# Reading a nanobody interface, one mutation at a time

Our target is a plant-type expansin from Atheliaceae: MFFSRRTVAVVFAAAATLVKAQSESGQGTWFEVGLGACGVYNVDTDHIVAISEALFDSYPATSPGNPNTNTVCNRAISITYNGITAQALVTDRCAGCAGWGDVDMSPSLFSVFADQGVGRLYGVNWNFI

Our starting binder is this nanobody: QVQLVESGGGLVQPGGSLRLSCAASGSTISDYDMGWYRQAPGEQRESVASMNVYGNILYADSVKGRFTISRDNAKNTVALQMNSLKPEDTAVYYCHALNVLAPPRRRYWGQGTQVTVSS

The two are predicted to dock like this:
Amino acid sequence: MFFSRRTVAVVFAAAATLVKAQSESGQGTWFEVGLGACGVYNVDTDHIVAISEALFDSYPATSPGNPNTNTVCNRAISITYNGITAQALVTDRCAGCAGWGDVDMSPSLFSVFADQGVGRLYGVNWNFI
Amino acid sequence: QVQLVESGGGLVQPGGSLRLSCAASGSTISDYDMGWYRQAPGEQRESVASMNVYGNILYADSVKGRFTISRDNAKNTVALQMNSLKPEDTAVYYCHALNVLAPPRRRYWGQGTQVTVSS
Repeated sequence: MFFSRRTVAVVFAAAATLVKAQSESGQGTWFEVGLGACGVYNVDTDHIVAISEALFDSYPATSPGNPNTNTVCNRAISITYNGITAQALVTDRCAGCAGWGDVDMSPSLFSVFADQGVGRLYGVNWNFI
Repeated sequence: QVQLVESGGGLVQPGGSLRLSCAASGSTISDYDMGWYRQAPGEQRESVASMNVYGNILYADSVKGRFTISRDNAKNTVALQMNSLKPEDTAVYYCHALNVLAPPRRRYWGQGTQVTVSS
């Protein structure tokens, strides 16, 4: 009578949770940048966005009432318009953006997609990275 | 539309002080990011002090500890207190305002006030 010791290989299946990037769609504008809601000073050659007030405020701030500590600050996004893609950081809050997924772009970022004289893009798609 | 008028510039000796004032009209500044830029002859315009609607303030490294920006919403003014002035502070100083409420967000500029620091 012998007991065969079966080696139980514990397969540690690391559940790879696929974090689906949140997809947004809206209008794109541009603005003259400066000291934004995230407390970061930007210049026109930086690739940054202000996102809508509603979307910005949907993220918690670690110091309540201080937008600098909002967890959306300095997050990267990927923006696509008419088959052109560019990356940007969220550094500002657009209080007057009517659409949830609207983005107000730095001048250099907008210029990747269209001449600044266009002023407003319709059907800008973007997601957090 | 906001209109901006600077005052308080002039000639001062090194180590002296000046207080610049920016009077706004046409809109209340409570909905504006405010700031001061300066431009010396032959140089690019540079940000000196910025104050957003959230109360964040940022100074250029070259003026930090010497200059103080403040706003008075009741008087609809922004001020720049400039202490310990140096010859390199000589420039035209411009007040600017950025409306934060509605795209397209555009910056408005005053006509500038001259500050000259020389012995």

Let's look at the site, which is mostly loops. The target's stretch from F31 to Y41 offers backbone groups, an acidic E32 and a hydrophobic L35. The binder's CDR2 loop gathers around that leucine and reaches target P67, N68 and R93, while CDR3 meets target F31, E32, D92, G96 and D104. Numbering is sequential along each chain, with no antibody scheme.

None of these binders has been made or tested, so every structure and outcome is a prediction. Each step compares one mutation with the best design so far, which we call the reference.

## 1. Y54F

We begin in CDR2, where Y54 rests against target A37, P67 and R93 and hydrogen-bonds to R93. With Y54F, binding is expected to fall far below the reference. Phenylalanine touches the same residues but loses the hydrogen bond, which suggests that the hydroxyl matters.

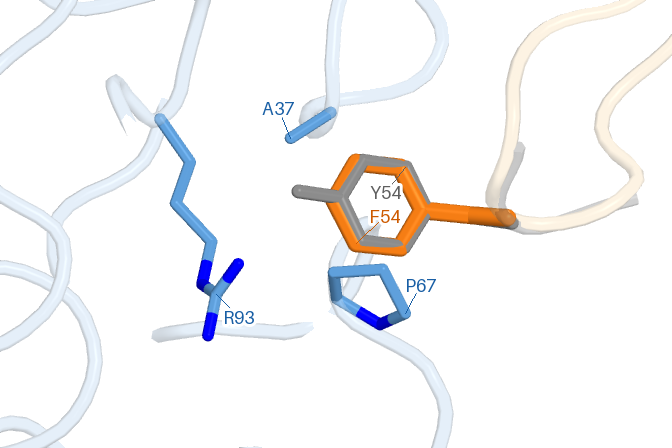
Y54F is shown with the old side chain in gray, the new one in orange, and target A37, P67 and R93 in blue. Dashes in these pictures mark polar contacts in a single prediction; only those that persist from model to model count as bonds in the text.

## 2. R107H

In CDR3, R107 lies against target E32 and makes hydrogen bonds with E32 and the V33 backbone. For R107H, predicted binding is much lower. The variant cannot be placed reliably on the target, perhaps because histidine lacks arginine's reach and array of donors.

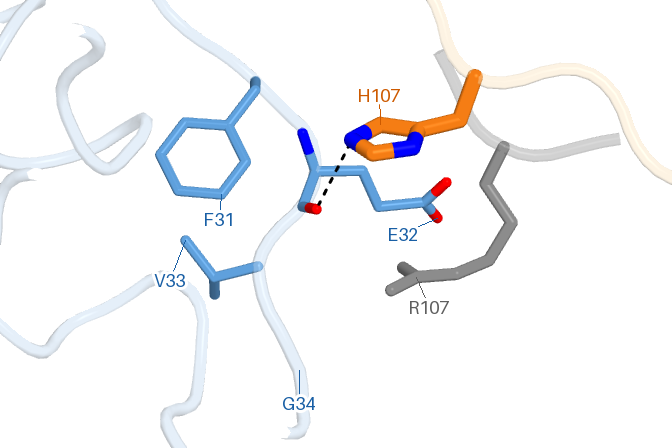
R107H is shown beside target F31, E32, V33 and G34.

## 3. L58A

L58A trims a CDR2 leucine that touches target L35 and Y41. The modelled interaction benefits, and this variant becomes the reference. Alanine keeps both contacts, framework S47 gains a hydrogen bond to target Y41, and binder P103 loses touch with target T29 and C94. The binder may be settling into a somewhat different position.

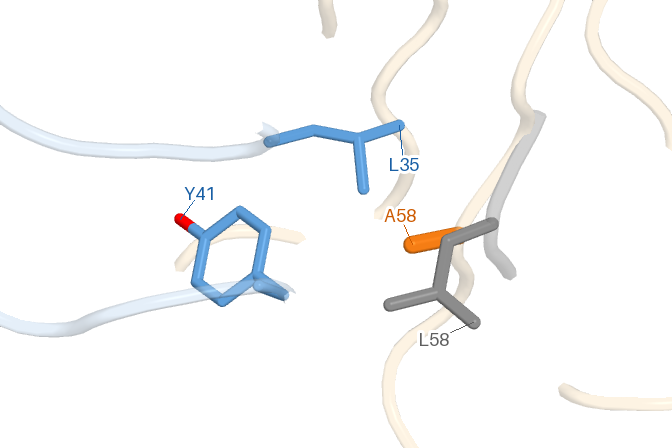
L58A is shown with target L35 and Y41.

## 4. N52L

N52, in CDR2, touches target L35 and hydrogen-bonds to the backbone of L35 and G36. With N52L, computed binding deteriorates sharply, and no dependable binding arrangement emerges. Leucine is similar in size, so the likely problem is that its side chain cannot form those bonds.

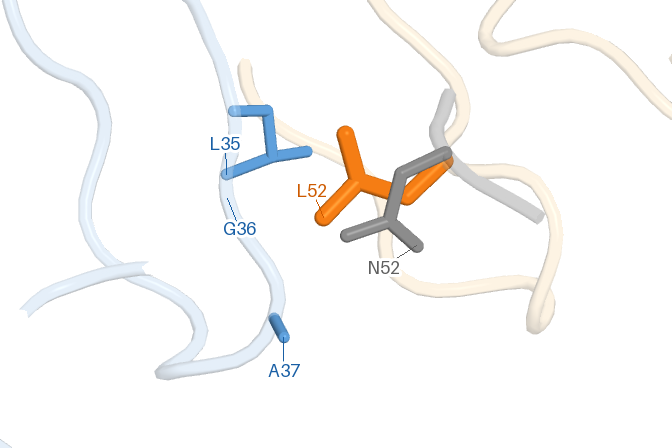
N52L is laid onto the reference pose near target L35, G36 and A37.

## 5. R106W

In the current reference, CDR3's R106 contacts target W30 and E32 and hydrogen-bonds to the W30 backbone. If we make R106W, the nanobody is predicted to bind much less strongly. Tryptophan keeps both neighbours but drops the hydrogen bond, and binder A58 loses contact with target Y41. Aromatic bulk seems a poor replacement for a charged, flexible donor.

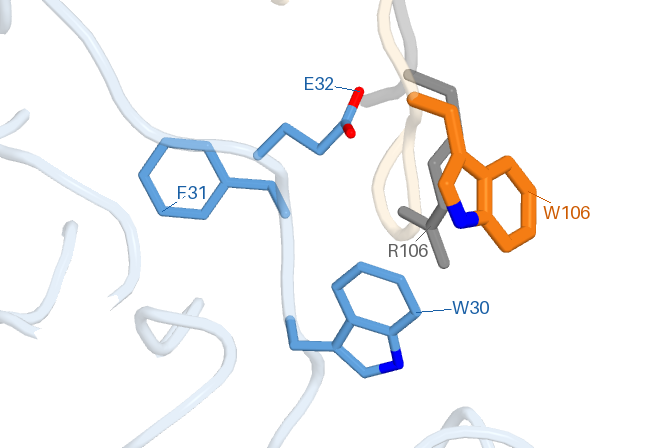
R106W is shown with target W30, F31 and E32.

## 6. R107H

R107H comes up again, now alongside A58. Here binder R107 touches target E32, bonds to it through its own backbone, and also bonds to the target's V33 backbone. Once histidine is in place, binding is expected to decrease greatly. The complex is again uncertain, so the change at 58 apparently does nothing to compensate.

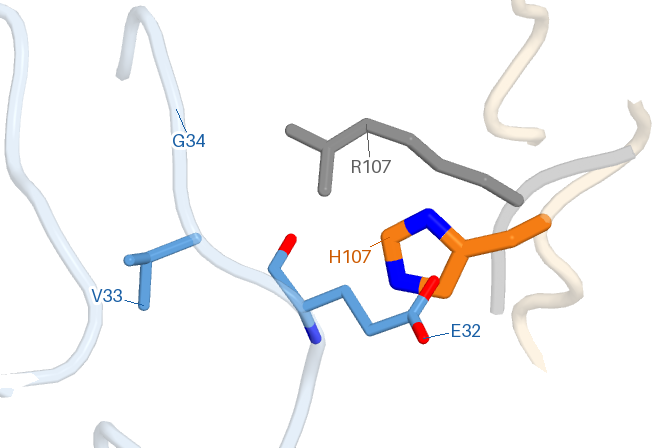
R107H is laid onto the reference pose beside target E32, V33 and G34.

## 7. Y54D

Binder Y54 still lies against target A37 and P67 and bonds to R93. For Y54D, computed binding is far lower, with no trustworthy placement. An acid might in principle pair with that arginine, but aspartate probably lacks both the reach and the ring surface of tyrosine.

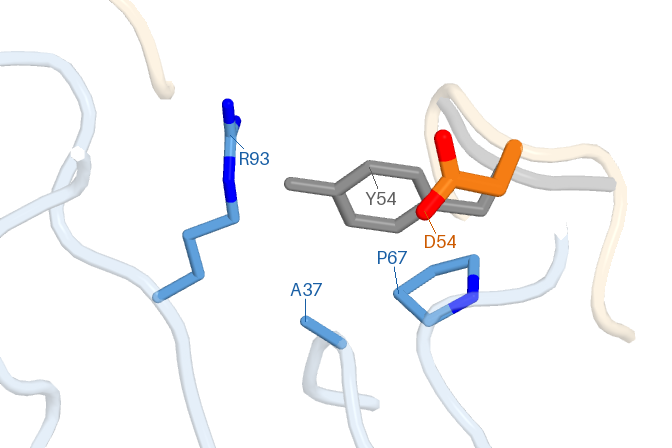
Y54D is overlaid on the reference pose with target A37, P67 and R93.

## 8. R106K

R106K keeps the positive charge of the binder arginine that touches target W30 and E32 and bonds to the W30 backbone. The predicted interaction suffers, though less than with tryptophan. Lysine retains only the E32 contact. Charge may do part of the job, but both replacements lose the hydrogen bond.

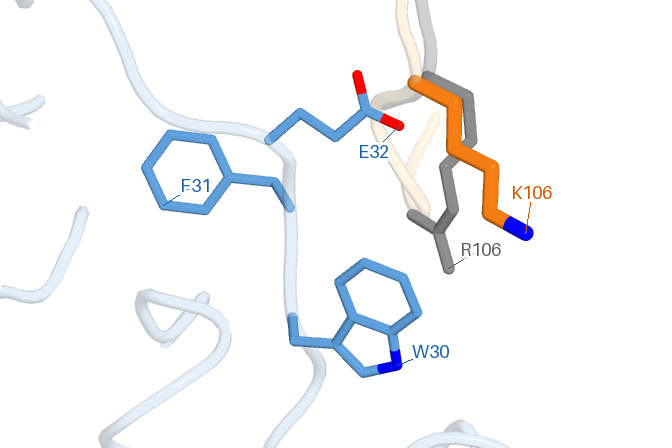
R106K is shown beside target W30, F31 and E32.

## 9. Y54E

Y54E puts a longer acid where the binder's tyrosine meets target A37, P67 and R93. Modelled binding deteriorates severely, and the variant has no reliable bound position. Extra length does not appear to make up for the missing ring.

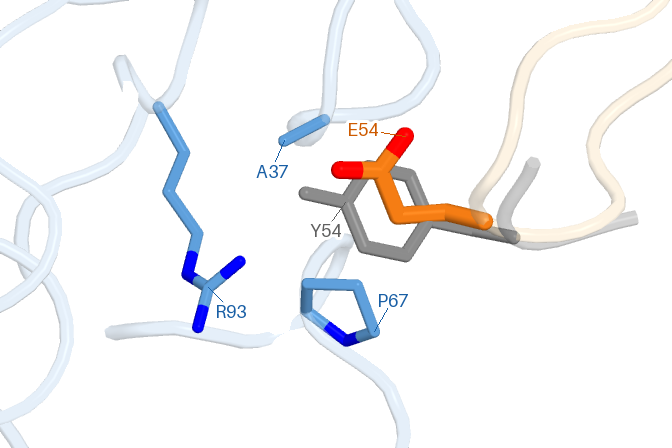
Y54E is shown with target A37, P67 and R93.

## 10. L98K

L98, near the start of CDR3, only grazes target E32. If we make L98K, the nanobody is predicted to bind more strongly, so we carry it forward. Lysine hydrogen-bonds to the E32 backbone, while binder R107 loses its snug contact with that residue. A marginal nonpolar contact becomes a polar bond, which plausibly explains the gain, although no lysine salt bridge appears.

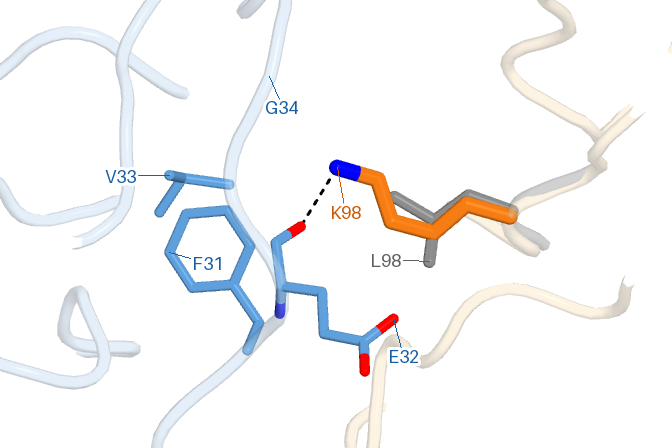
L98K is shown near target F31, E32, V33 and G34.

## 11. A58P

Binder A58 sits against target L35 and Y41. With A58P, binding is expected to drop far below the reference, and we get no dependable view of the contacts. Proline restricts the backbone and removes its amide hydrogen, so it may distort this end of CDR2.

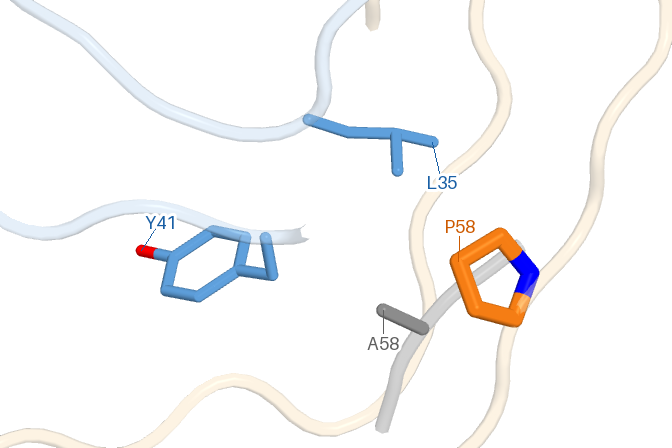
A58P is shown beside target L35 and Y41.

## 12. R105I

R105, in CDR3, leans on target F31, forms salt bridges with D92 and D104, and shares a backbone-to-backbone hydrogen bond with E32. For R105I, predicted binding is much lower. No convincing complex emerges, presumably because a short, branched hydrocarbon offers those acids no partner.

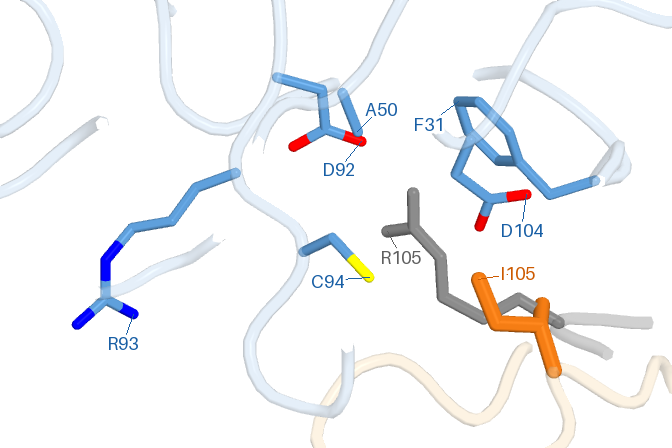
R105I is laid onto the reference pose among target residues including F31, D92 and D104.

## 13. A58F

A58F puts a ring where the binder's alanine touches target L35 and Y41. The computed interaction is essentially unaffected, and the reference keeps alanine. Phenylalanine holds both contacts, but binder Y37 loses its hydrogen bond to target Y41, and binder S50 its contact with target L35. Any benefit from the larger surface may be offset by those losses.

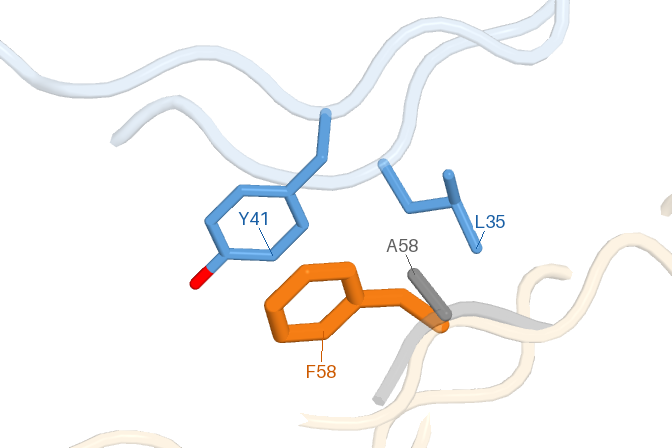
A58F is shown with target L35 and Y41.

## 14. Y54K

Y54K brings a positive charge to the binder position that touches target A37 and P67 and bonds to R93. Predicted binding deteriorates steeply, and the variant's placement is uncertain. Repulsion from R93 could contribute, but the acids fare badly too. The simpler inference is that this spot favors a ring and hydroxyl together.

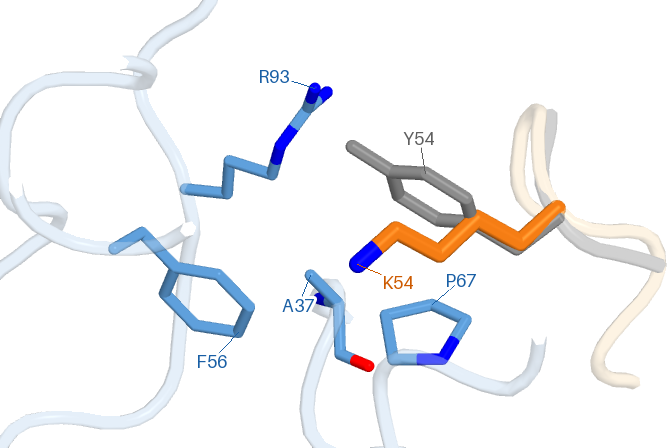
Y54K is overlaid on the reference pose with target A37, F56, P67 and R93.

## 15. P103L

P103, in CDR3, rests on target G96. If we make P103L, the nanobody is expected to bind more strongly, and this becomes the reference. Leucine touches the same glycine, so the contacts do not explain the gain. A closer fit or a less constrained loop is possible.

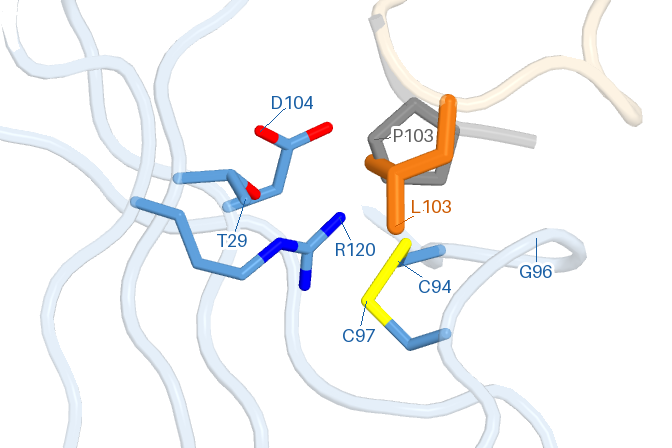
P103L is shown among target residues including T29, C94, G96 and C97.

## 16. D33K

D33, in CDR1, just brushes target L35. Once D33K reverses its charge, binding is expected to decrease greatly, and the binder cannot be positioned with confidence. So faint a contact hardly accounts for this; the aspartate may instead help organize the binder's own loops.

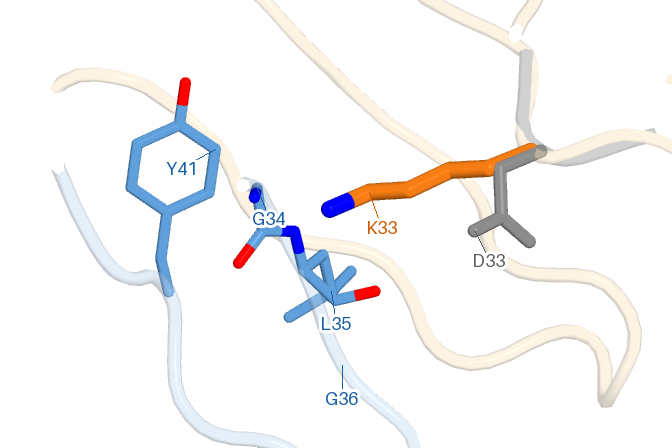
D33K is laid onto the reference pose near target G34, L35, G36 and Y41.

## 17. N52G

Binder N52 touches target L35 and bonds to the backbone of L35 and G36. For N52G, modelled binding is far lower. Glycine loses those bonds and scarcely reaches L35. Binder Y54 leaves target A37, binder N56 trades its bond to target N68 for one to the G36 backbone, and binder S47 settles against target Y41. Together with N52L, this suggests that asparagine's polar side chain holds CDR2 in register.

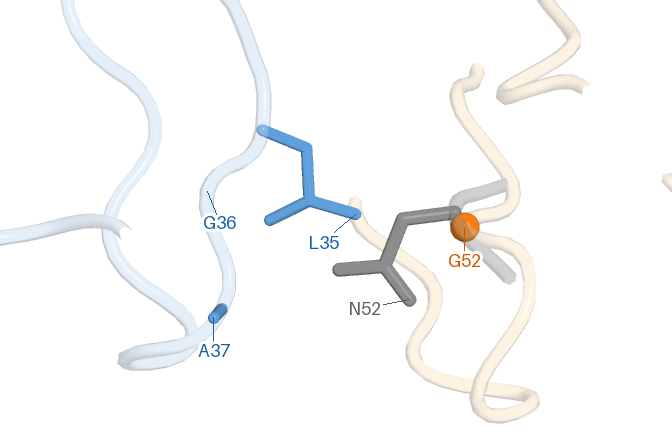
N52G is shown with target L35, G36 and A37.

## 18. A58W

A58W places the largest side chain where the binder's alanine meets target L35 and Y41. The predicted interaction is about unchanged, so alanine stays. Tryptophan keeps both contacts. There seems to be room for bulk here, so size alone cannot explain alanine's earlier advantage over leucine.

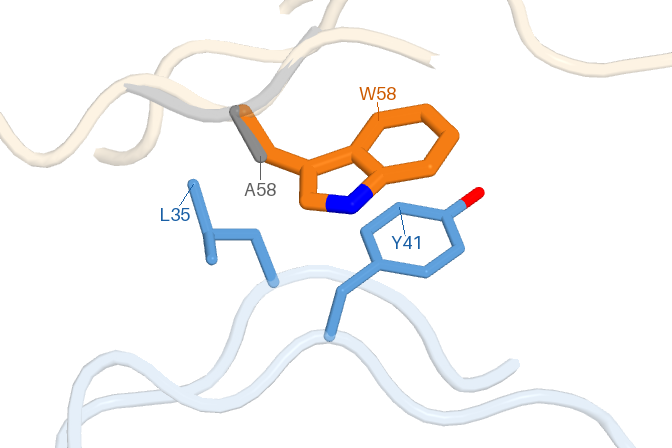
A58W is shown beside target L35 and Y41.

## What this target wants

The best design carries L58A/L98K/P103L and is predicted to bind far better than the start: QVQLVESGGGLVQPGGSLRLSCAASGSTISDYDMGWYRQAPGEQRESVASMNVYGNIAYADSVKGRFTISRDNAKNTVALQMNSLKPEDTAVYYCHAKNVLALPRRRYWGQGTQVTVSS

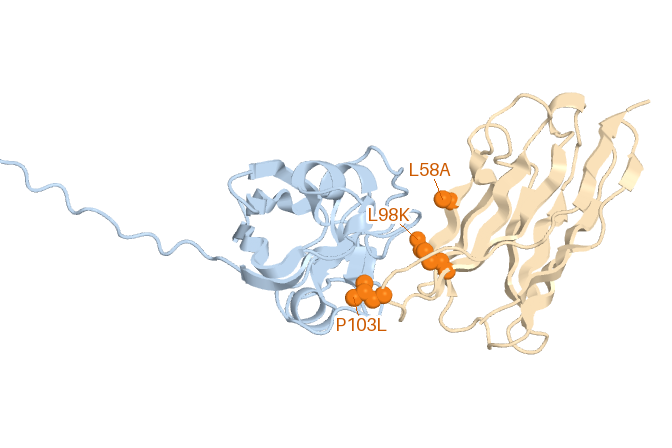
The final complex is shown with the target in pale blue, the binder in pale orange, and the side chains changed by L58A/L98K/P103L as orange spheres.

So what do we take away? The predictions favor a binder that hydrogen-bonds to the target's backbone between E32 and G36 while surrounding L35. In CDR2, that means asparagine at 52, supported by S50 and N56. Position 54 calls for tyrosine, with its ring against target A37 and P67 and its hydroxyl toward R93.

In CDR3, they favor arginine at 105 for target D92 and D104, and at 107 for target E32 and V33. Arginine is also preferred at 106, although it is not among the final design's contacts. Lysine at 98 adds a bond to the target's E32 backbone, and leucine is favored over proline at 103, beside target G96. Back in CDR2, position 58 is more forgiving, accepting alanine, phenylalanine or tryptophan about equally.

The predictions argue against proline at binder position 58, lysine at 33, and giving up the polar bonds at 52, 54 and 105 through 107, even through a swap as mild as tyrosine to phenylalanine or arginine to lysine.